# Fitting a minibinder to a Thermoflavifilum receiver domain

How can a small protein cover an oily surface while satisfying the charged groups along its rim? That was the problem posed by this site on a response regulator receiver domain-containing protein from Thermoflavifilum, where exposed isoleucine, leucine, methionine and proline lie close to lysine and arginine. All structures here were computed, as was every verdict on binding, and none was measured.

Target sequence: MAQYPLKKIFLIDDDPIHQQIAVLMLQKAEVVKEVISFHEAQAALDYIRAHETEPEALPEVILLDLNMPVMDGWAFLDAFEQIRDGLLASVRIFIYTSSINYHDRLRAHQYPSVTGYLVKPLSREDIQRIADISHS

Starting binder, 76 residues: NVKLSKDAQKKTQDILEQIFDGEVKGDTVLEYTYLRKEASFVKKILDYFAFKFGAKVEVEVVDDGDDAIITVKPAQ

The predicted pose of the binder on its target:
């Protein structure tokens, strides 16, 4: 029986195809016990604020798309940095985007919560990087 | 959008893995039966995945009553 390196991942992405592919790949690789999908960045923030003192409700890793309507990934990052304290200080964010943009990669590096910059769909190397968070 | 049944998830994972590993080549033809209501969404998943990985595959859907047959084979 495989042990899950991680308990919970939040996947924040408005595209249902991208969402389903990431979920299927993470499940197949047995990286995480539970993936919680948010199709709107604001919904993810509301959930996090409502559960900020509940360790089992919070993710160890967030996969965050940059391009979303209404609240984009940058707006999510700005908001998250304002509340990133206590239990939330240990949450690791991987940007999860359709293509590499050099300027976006440099910008993402400025956020303390951002651990990595991944291109859709997840490669086997990306999945291993996510799993390795359990060792840090 | 359609939530995939557990059976459809396993079949789709198998196809994605074979595309990812470069196993859909030569005379290979993958054929899986899905519920018809799931087939369109599965085709979109496979087409997107193949496009992003540069895999030259053709995905076809043929209705068969309450089921649909999805075939994946090398594109010309």
């Amino acid at each position: 029986m495989a042990q899950y390196p991680l308990k919970k991942i939040f996947l924040i992405d408005d595209d249902p195809i991208h969402q389903q592919i990431a979920v299927l790949m993470l499940q197949k690789a047995e990286v995480v016990k539970e993936v919680i999908s948010f199709h709107e960045a604001q919904a993810a923030l509301d959930y996090i604020r409502a559960h900020e003192t509940e360790p089992e409700a919070l993710p160890e890793v967030i996969l965050l798309d940059l391009n979303m309507p209404v609240m984009d990934g940058w707006a999510f990052l700005d908001a998250f940095e304002q509340i990133r304290d206590g239990l939330l200080a240990s949450v690791r964010i991987f940007i999860y985007t359709s293509s590499i943009n050099y300027h976006d990669r440099l910008r993402a590096h400025q956020y303390p919560s951002v651990t990595g910059y991944l291109v859709k769909p997840l490669s086997r190397e990306d999945i291993q990087r996510i799993a390795d968070i359990s060792h840090s | 959008n359609v939530k995939l049944s557990k059976d459809a998830q396993k079949k789709t994972q198998d196809i994605l893995e074979q595309i990812f590993d470069g196993e859909v080549k030569g005379d290979t033809v993958l054929e899986y039966t899905y519920l018809r209501k799931e087939a369109s969404f599965v085709k979109k998943i496979l087409d997107y995945f193949a496009f992003k990985f540069g895999a030259k595959v053709e995905v076809e859907v043929v209705d068969d009553g309450d089921d649909a047959i999805i075939t994946v084979k090398p594109a010309q």

In the starting model, the binder's first helix ran past target L24 and K28 toward R124. Its second helix covered target I17 and I21 and reached the loop containing P121. Each candidate carried replacements in the binder and was compared with the template, the best design up to that point.

## 1. Q13R/E17W

Q13R/E17W was expected to reduce affinity greatly. Binder Q13 had rested against target L24 and K28 and hydrogen-bonded to the L24 backbone, while binder E17 formed a salt bridge with target K28. The candidate had no reliable binding pose. Removing an acid and adding a positive charge beside a lysine plausibly hurt, though the replacements could not be judged separately.

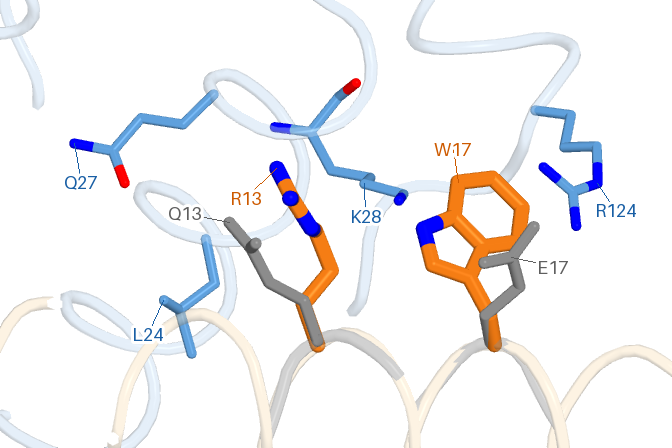
Q13R/E17W overlaid on the earlier pose near target L24, K28 and R124, with old side chains gray, new ones orange and target residues blue. Only one of the repeated predictions is pictured each time, with dashes for its possible hydrogen bonds; only those that persist from model to model count as bonds in the text.

## 2. Q9W/K52R

With Q9W/K52R, predicted binding was much weaker. In the template, binder Q9 touched target L24, and binder K52 lay against target P121 while hydrogen-bonding to the backbone of S98. Either larger side chain might have been hard to accommodate, but no dependable pose emerged to show which.

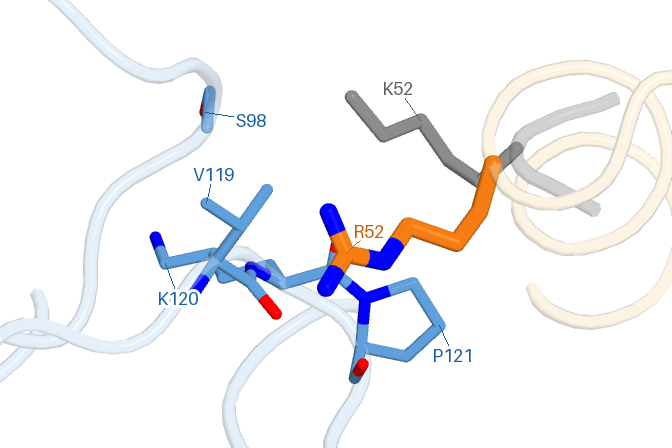
K52R superimposed on the earlier pose, beside target S98, K120 and P121.

## 3. F20L

F20L, in the first helix, came out far ahead in the prediction. The phenylalanine had touched target S123 and R124, whereas leucine touched only R124. The contacts alone did not explain the gain, although a smaller, nonaromatic side chain may have let the helix settle more comfortably. This candidate became the template.

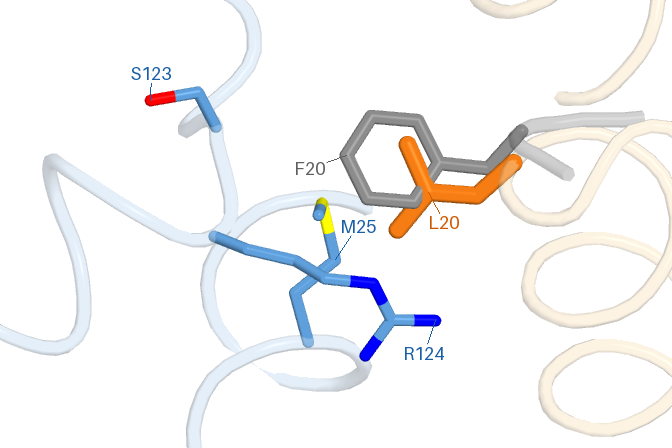
F20L with target M25, S123 and R124.

## 4. K3P/K11H

K3P/K11H was expected to enhance affinity. Neither position, one in the binder's opening loop and the other in its first helix, made lasting contact with the target before or after. Proline may have stiffened the loop, or losing the lysines may have eased repulsion from a site edged with positive charge. Both replacements were carried forward.

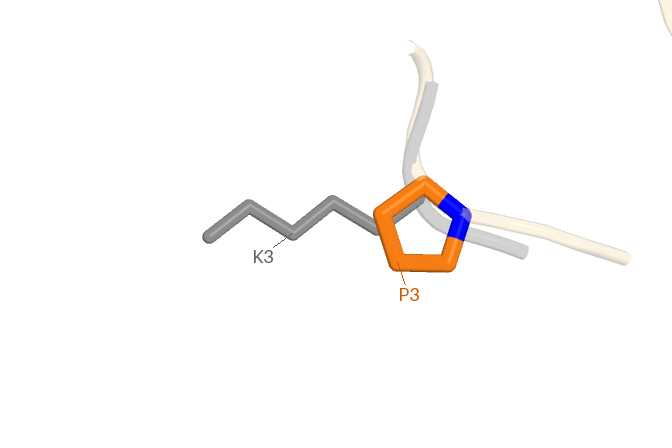
K3P, with no target residue near enough to be drawn.

## 5. D21N/Y48F

D21N/Y48F came out behind in the prediction. Binder D21's salt bridge with target R124 became a neutral hydrogen bond. In the second helix, phenylalanine preserved Y48's packing against target I17, H18 and I21, but lacked the hydroxyl that had bonded to H18. Each replacement gave up some polar complementarity, so either could have been responsible.

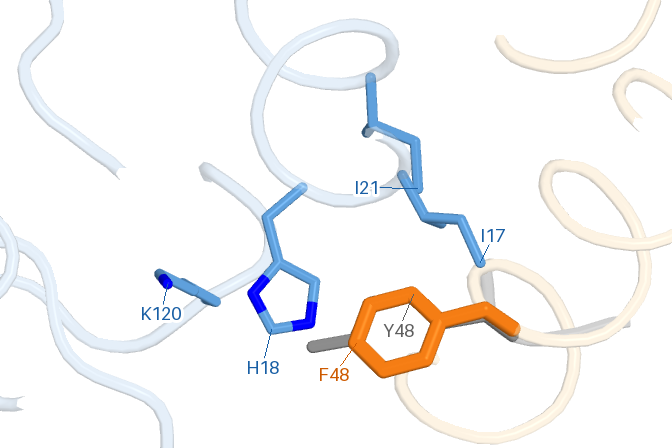
Y48F among target I17, H18, I21 and K120.

## 6. F41Y/F53M

Predicted binding was weaker for F41Y/F53M, both in the second helix. Binder F41 had covered target P16, I17 and Q20. Tyrosine kept the I17 and Q20 contacts but traded packing on P16 for a hydrogen bond to its backbone. Methionine at 53 still touched target P121, and binder N1 gained a hydrogen bond to target H39. The added bonds apparently did not make up for the altered packing.

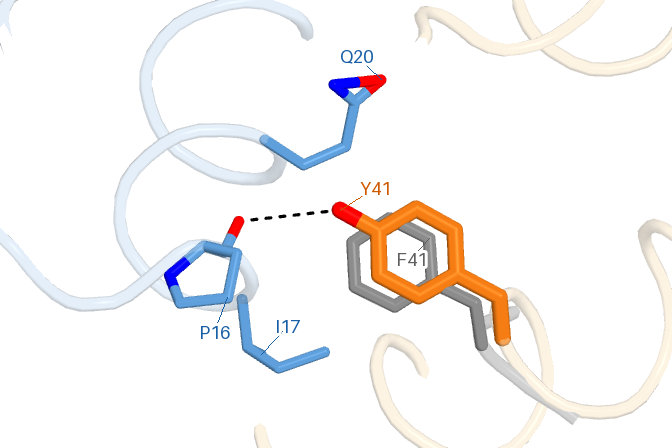
F41Y beside target P16, I17 and Q20.

## 7. L20R

L20R was expected to reduce affinity sharply. Binder L20 had leaned on target R124, and with arginine in its place the complex could not be modelled with confidence. Repulsion between neighboring arginines was the likely cause, perhaps aggravated by the longer side chain.

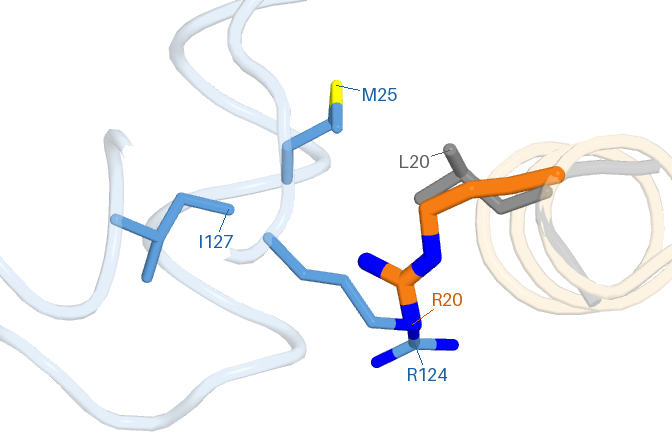
L20R placed on the earlier pose, near target M25, R124 and I127.

## 8. N1G/I45V

N1G/I45V fell behind the template in the prediction. Glycine at the binder's tip only grazed target P16, against which asparagine had packed. Valine retained binder I45's contacts with target Q20 and I21 and added I17, while binder K52 lost its bond to the target S98 backbone. Smaller side chains may have filled the interface less snugly, even while touching an additional neighbor.

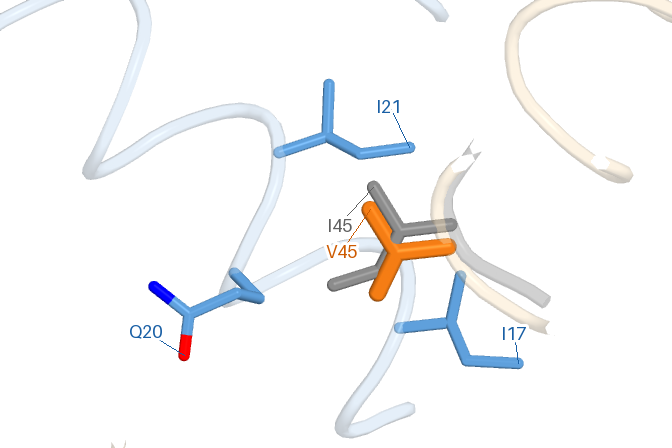
I45V facing target I17, Q20 and I21.

## 9. Q13R/F53Y

For Q13R/F53Y, predicted binding was far weaker. Arginine stayed against target L24 and K28, but hydrogen-bonded to Q27 instead of the L24 backbone. Tyrosine at 53 kept the contact with target P121 and added a bond to the L122 backbone, while binder N1 left target P16. Q13R had now appeared in two heavy losses, which cast suspicion on it without isolating its effect.

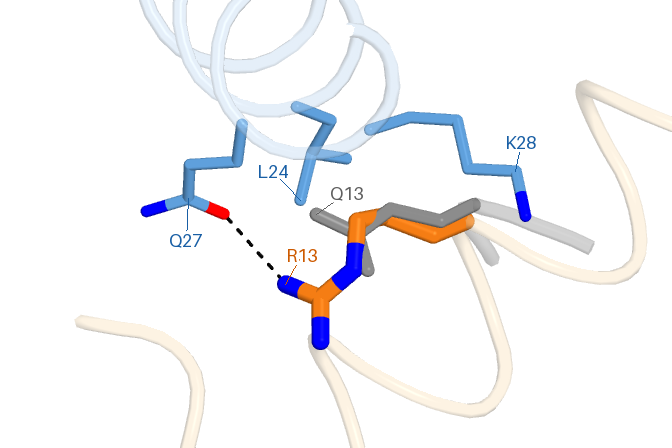
Q13R alongside target L24, Q27 and K28.

## 10. Q13W/L16I

Q13W/L16I came out far behind in the prediction. Tryptophan lay against target M25 and K28, abandoning glutamine's packing and backbone bond at L24. Isoleucine at 16 no longer held steady contact with the target, whereas leucine had touched L24. Binder L20 also lost target R124, and binder F49 lost target M25. The changes in bulk and branching seemed to have unseated the first helix.

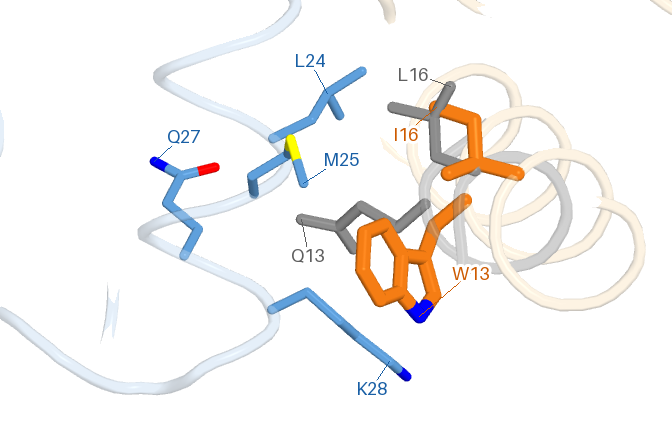
Q13W/L16I with target L24, M25, Q27 and K28.

## 11. E17L/F41Y

E17L/F41Y was expected to reduce affinity substantially. In this template, binder E17 formed salt bridges with target K28 and R124, while leucine merely rested on K28. Tyrosine at 41 again lost the packing on target P16. Binder L16 gained target M25, but binder K44, F49 and K52 lost their respective contacts with target I17, M25 and S98. Removing an acid from between positive groups probably contributed, though F41Y had also featured in an earlier loss.

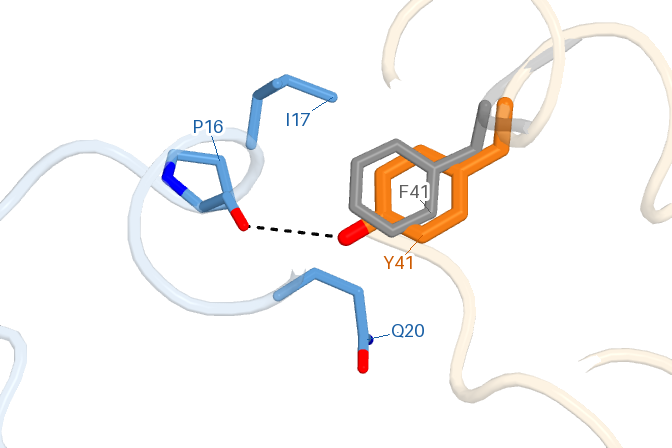
F41Y next to target P16, I17 and Q20.

## 12. Q13I/I45V

Predicted binding weakened with Q13I/I45V. Isoleucine kept the packing against target L24 and K28, but its side chain could not hydrogen-bond to the backbone. Valine again touched target I17, Q20 and I21, and binder F49 lost target M25. No replacement at binder position 13 had been seen to preserve the bond to target L24, suggesting that glutamine's length and amide suited this spot.

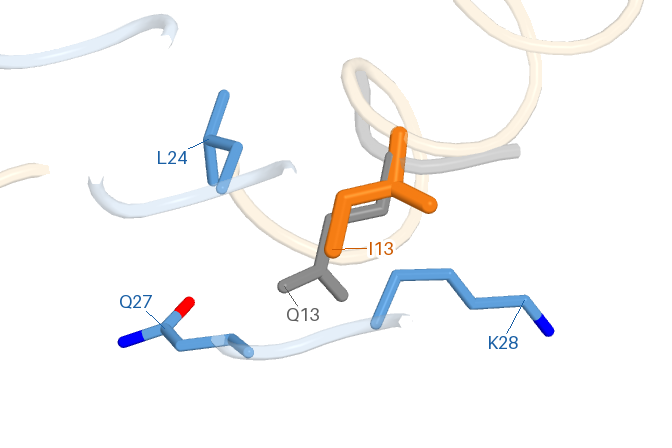
Q13I near target L24, Q27 and K28.

## 13. L4E

L4E, in the opening loop, came out far behind in the prediction. Leucine had packed against target Q20, whereas glutamate only brushed Q20 and L24. Binder N1 lost target P16, and binder K52 lost its bond to target S98. Since this replacement stood alone, it suggested that the nonpolar leucine helped seat the loop and that extra negative charge did not help everywhere.

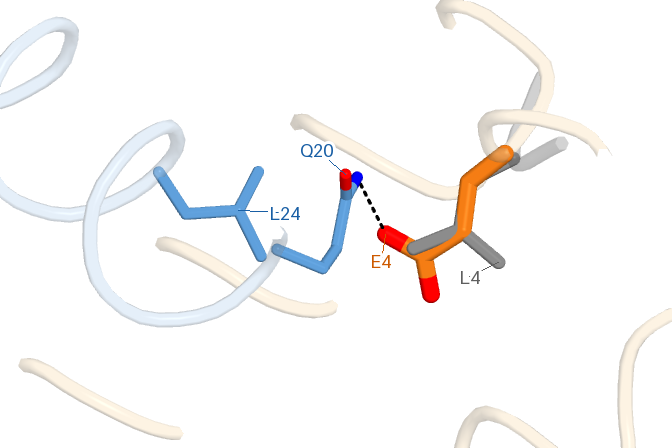
L4E by target Q20 and L24.

## 14. K6L/F53K

Predicted binding was stronger with K6L/F53K. Position 6, in the first helix, had no persistent target contact as either residue. Lysine at 53 preserved the packing on target P121 and added a hydrogen bond to the L122 backbone, as a hydrocarbon stem with a polar tip can do. That bond may have helped, but tyrosine had also made it in a losing candidate, and K6L could have acted indirectly. Both replacements entered the template.

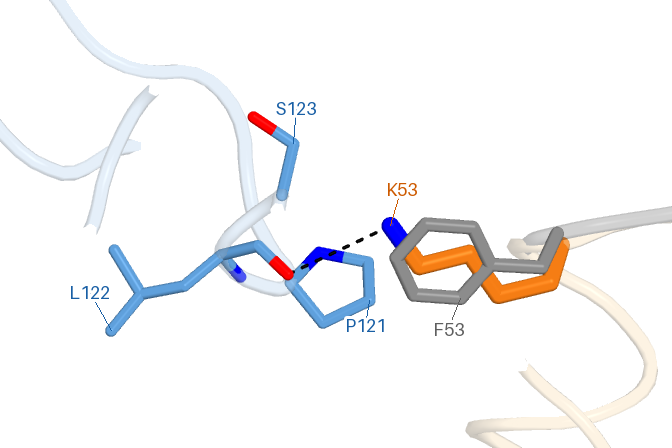
F53K against target P121, L122 and S123.

## 15. L20E/D21Y

L20E/D21Y left predicted binding about the same. Glutamate exchanged leucine's packing on target R124 for a hydrogen bond to its backbone, and tyrosine exchanged aspartate's salt bridge for packing on that arginine. Binder E17 also lost its salt bridge to target R124, and binder K53 slipped off target P121. Gains and losses may have cancelled, and the template was retained.

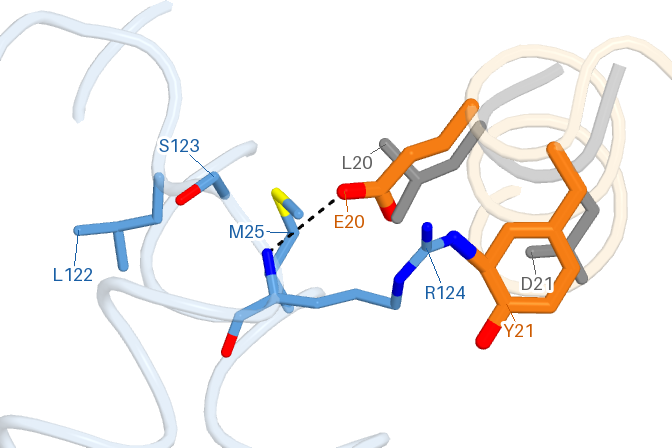
L20E/D21Y around target M25, L122, S123 and R124.

## 16. L20E/K53M

L20E/K53M came out roughly level in the prediction. This time glutamate both packed against target R124, as leucine had, and formed a salt bridge with it. Methionine scarcely reached target P121 and lacked lysine's bond to the L122 backbone. A favorable charge pair may have offset the looser hold on that loop. The template stayed unchanged.

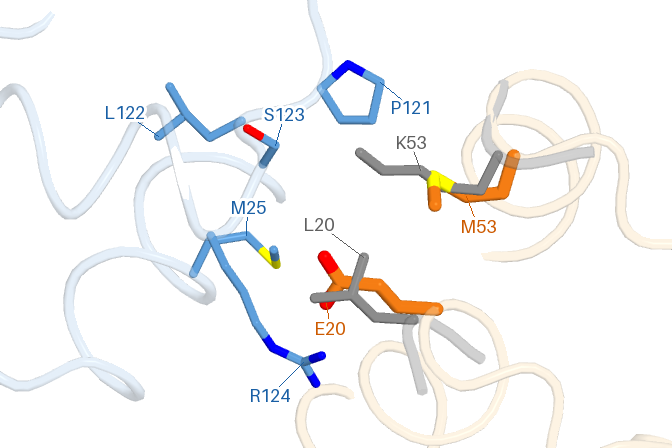
L20E/K53M with target M25, P121, L122, S123 and R124.

## The final design

The best design was candidate 14, which carried K3P/K6L/K11H/F20L/F53K. It had a confidently modelled interface, and its predicted binding was far stronger than that of the starting binder.

Final sequence: NVPLSLDAQKHTQDILEQILDGEVKGDTVLEYTYLRKEASFVKKILDYFAFKKGAKVEVEVVDDGDDAIITVKPAQ

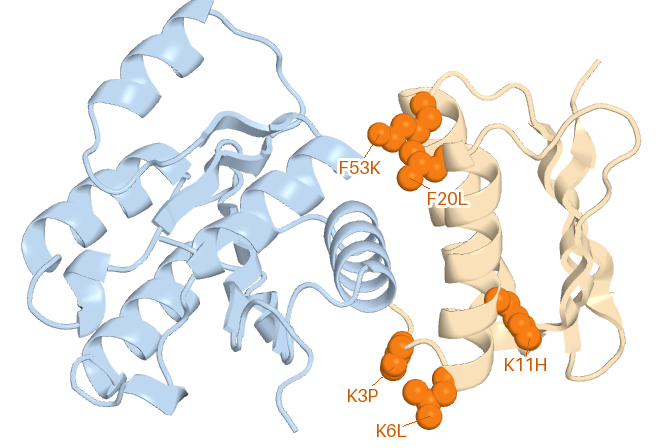
The final complex, with the target pale blue, the binder pale orange and side chains that differ from the start as orange spheres.

## What this target wants from a binder

The predictions favored a well-filled, largely nonpolar center. Binder F41, I45, Y48 and F49 covered the patch formed by target P16, I17, I21 and M25, with Y48 also bonding to H18. Binder L4 rested on target Q20, while Q9, T12, Q13 and L16 gathered around target L24. Candidates that put an acid at binder position 4, shortened I45 or added a hydroxyl to F41 all fell behind, though only the first change was tested alone.

At the rim, the predictions favored glutamine at binder position 13 to reach the target backbone, and acids at 17 and 21 near target K28 and R124, although D21 could be exchanged without net loss alongside L20E. Position 20 did best with a medium-sized side chain: leucine far outperformed phenylalanine, glutamate was tolerated in paired replacements, and arginine was one to avoid. Binder K52 and K53 lay along target P121, with K53 bonding to the L122 backbone.

The modelled gains also included replacements away from the contact surface, while new hydrogen bonds often appeared in losing candidates. Overall, the predictions favored preserving the central packing, keeping added positive charge away from target K28 and R124, and judging each new contact alongside those it displaced.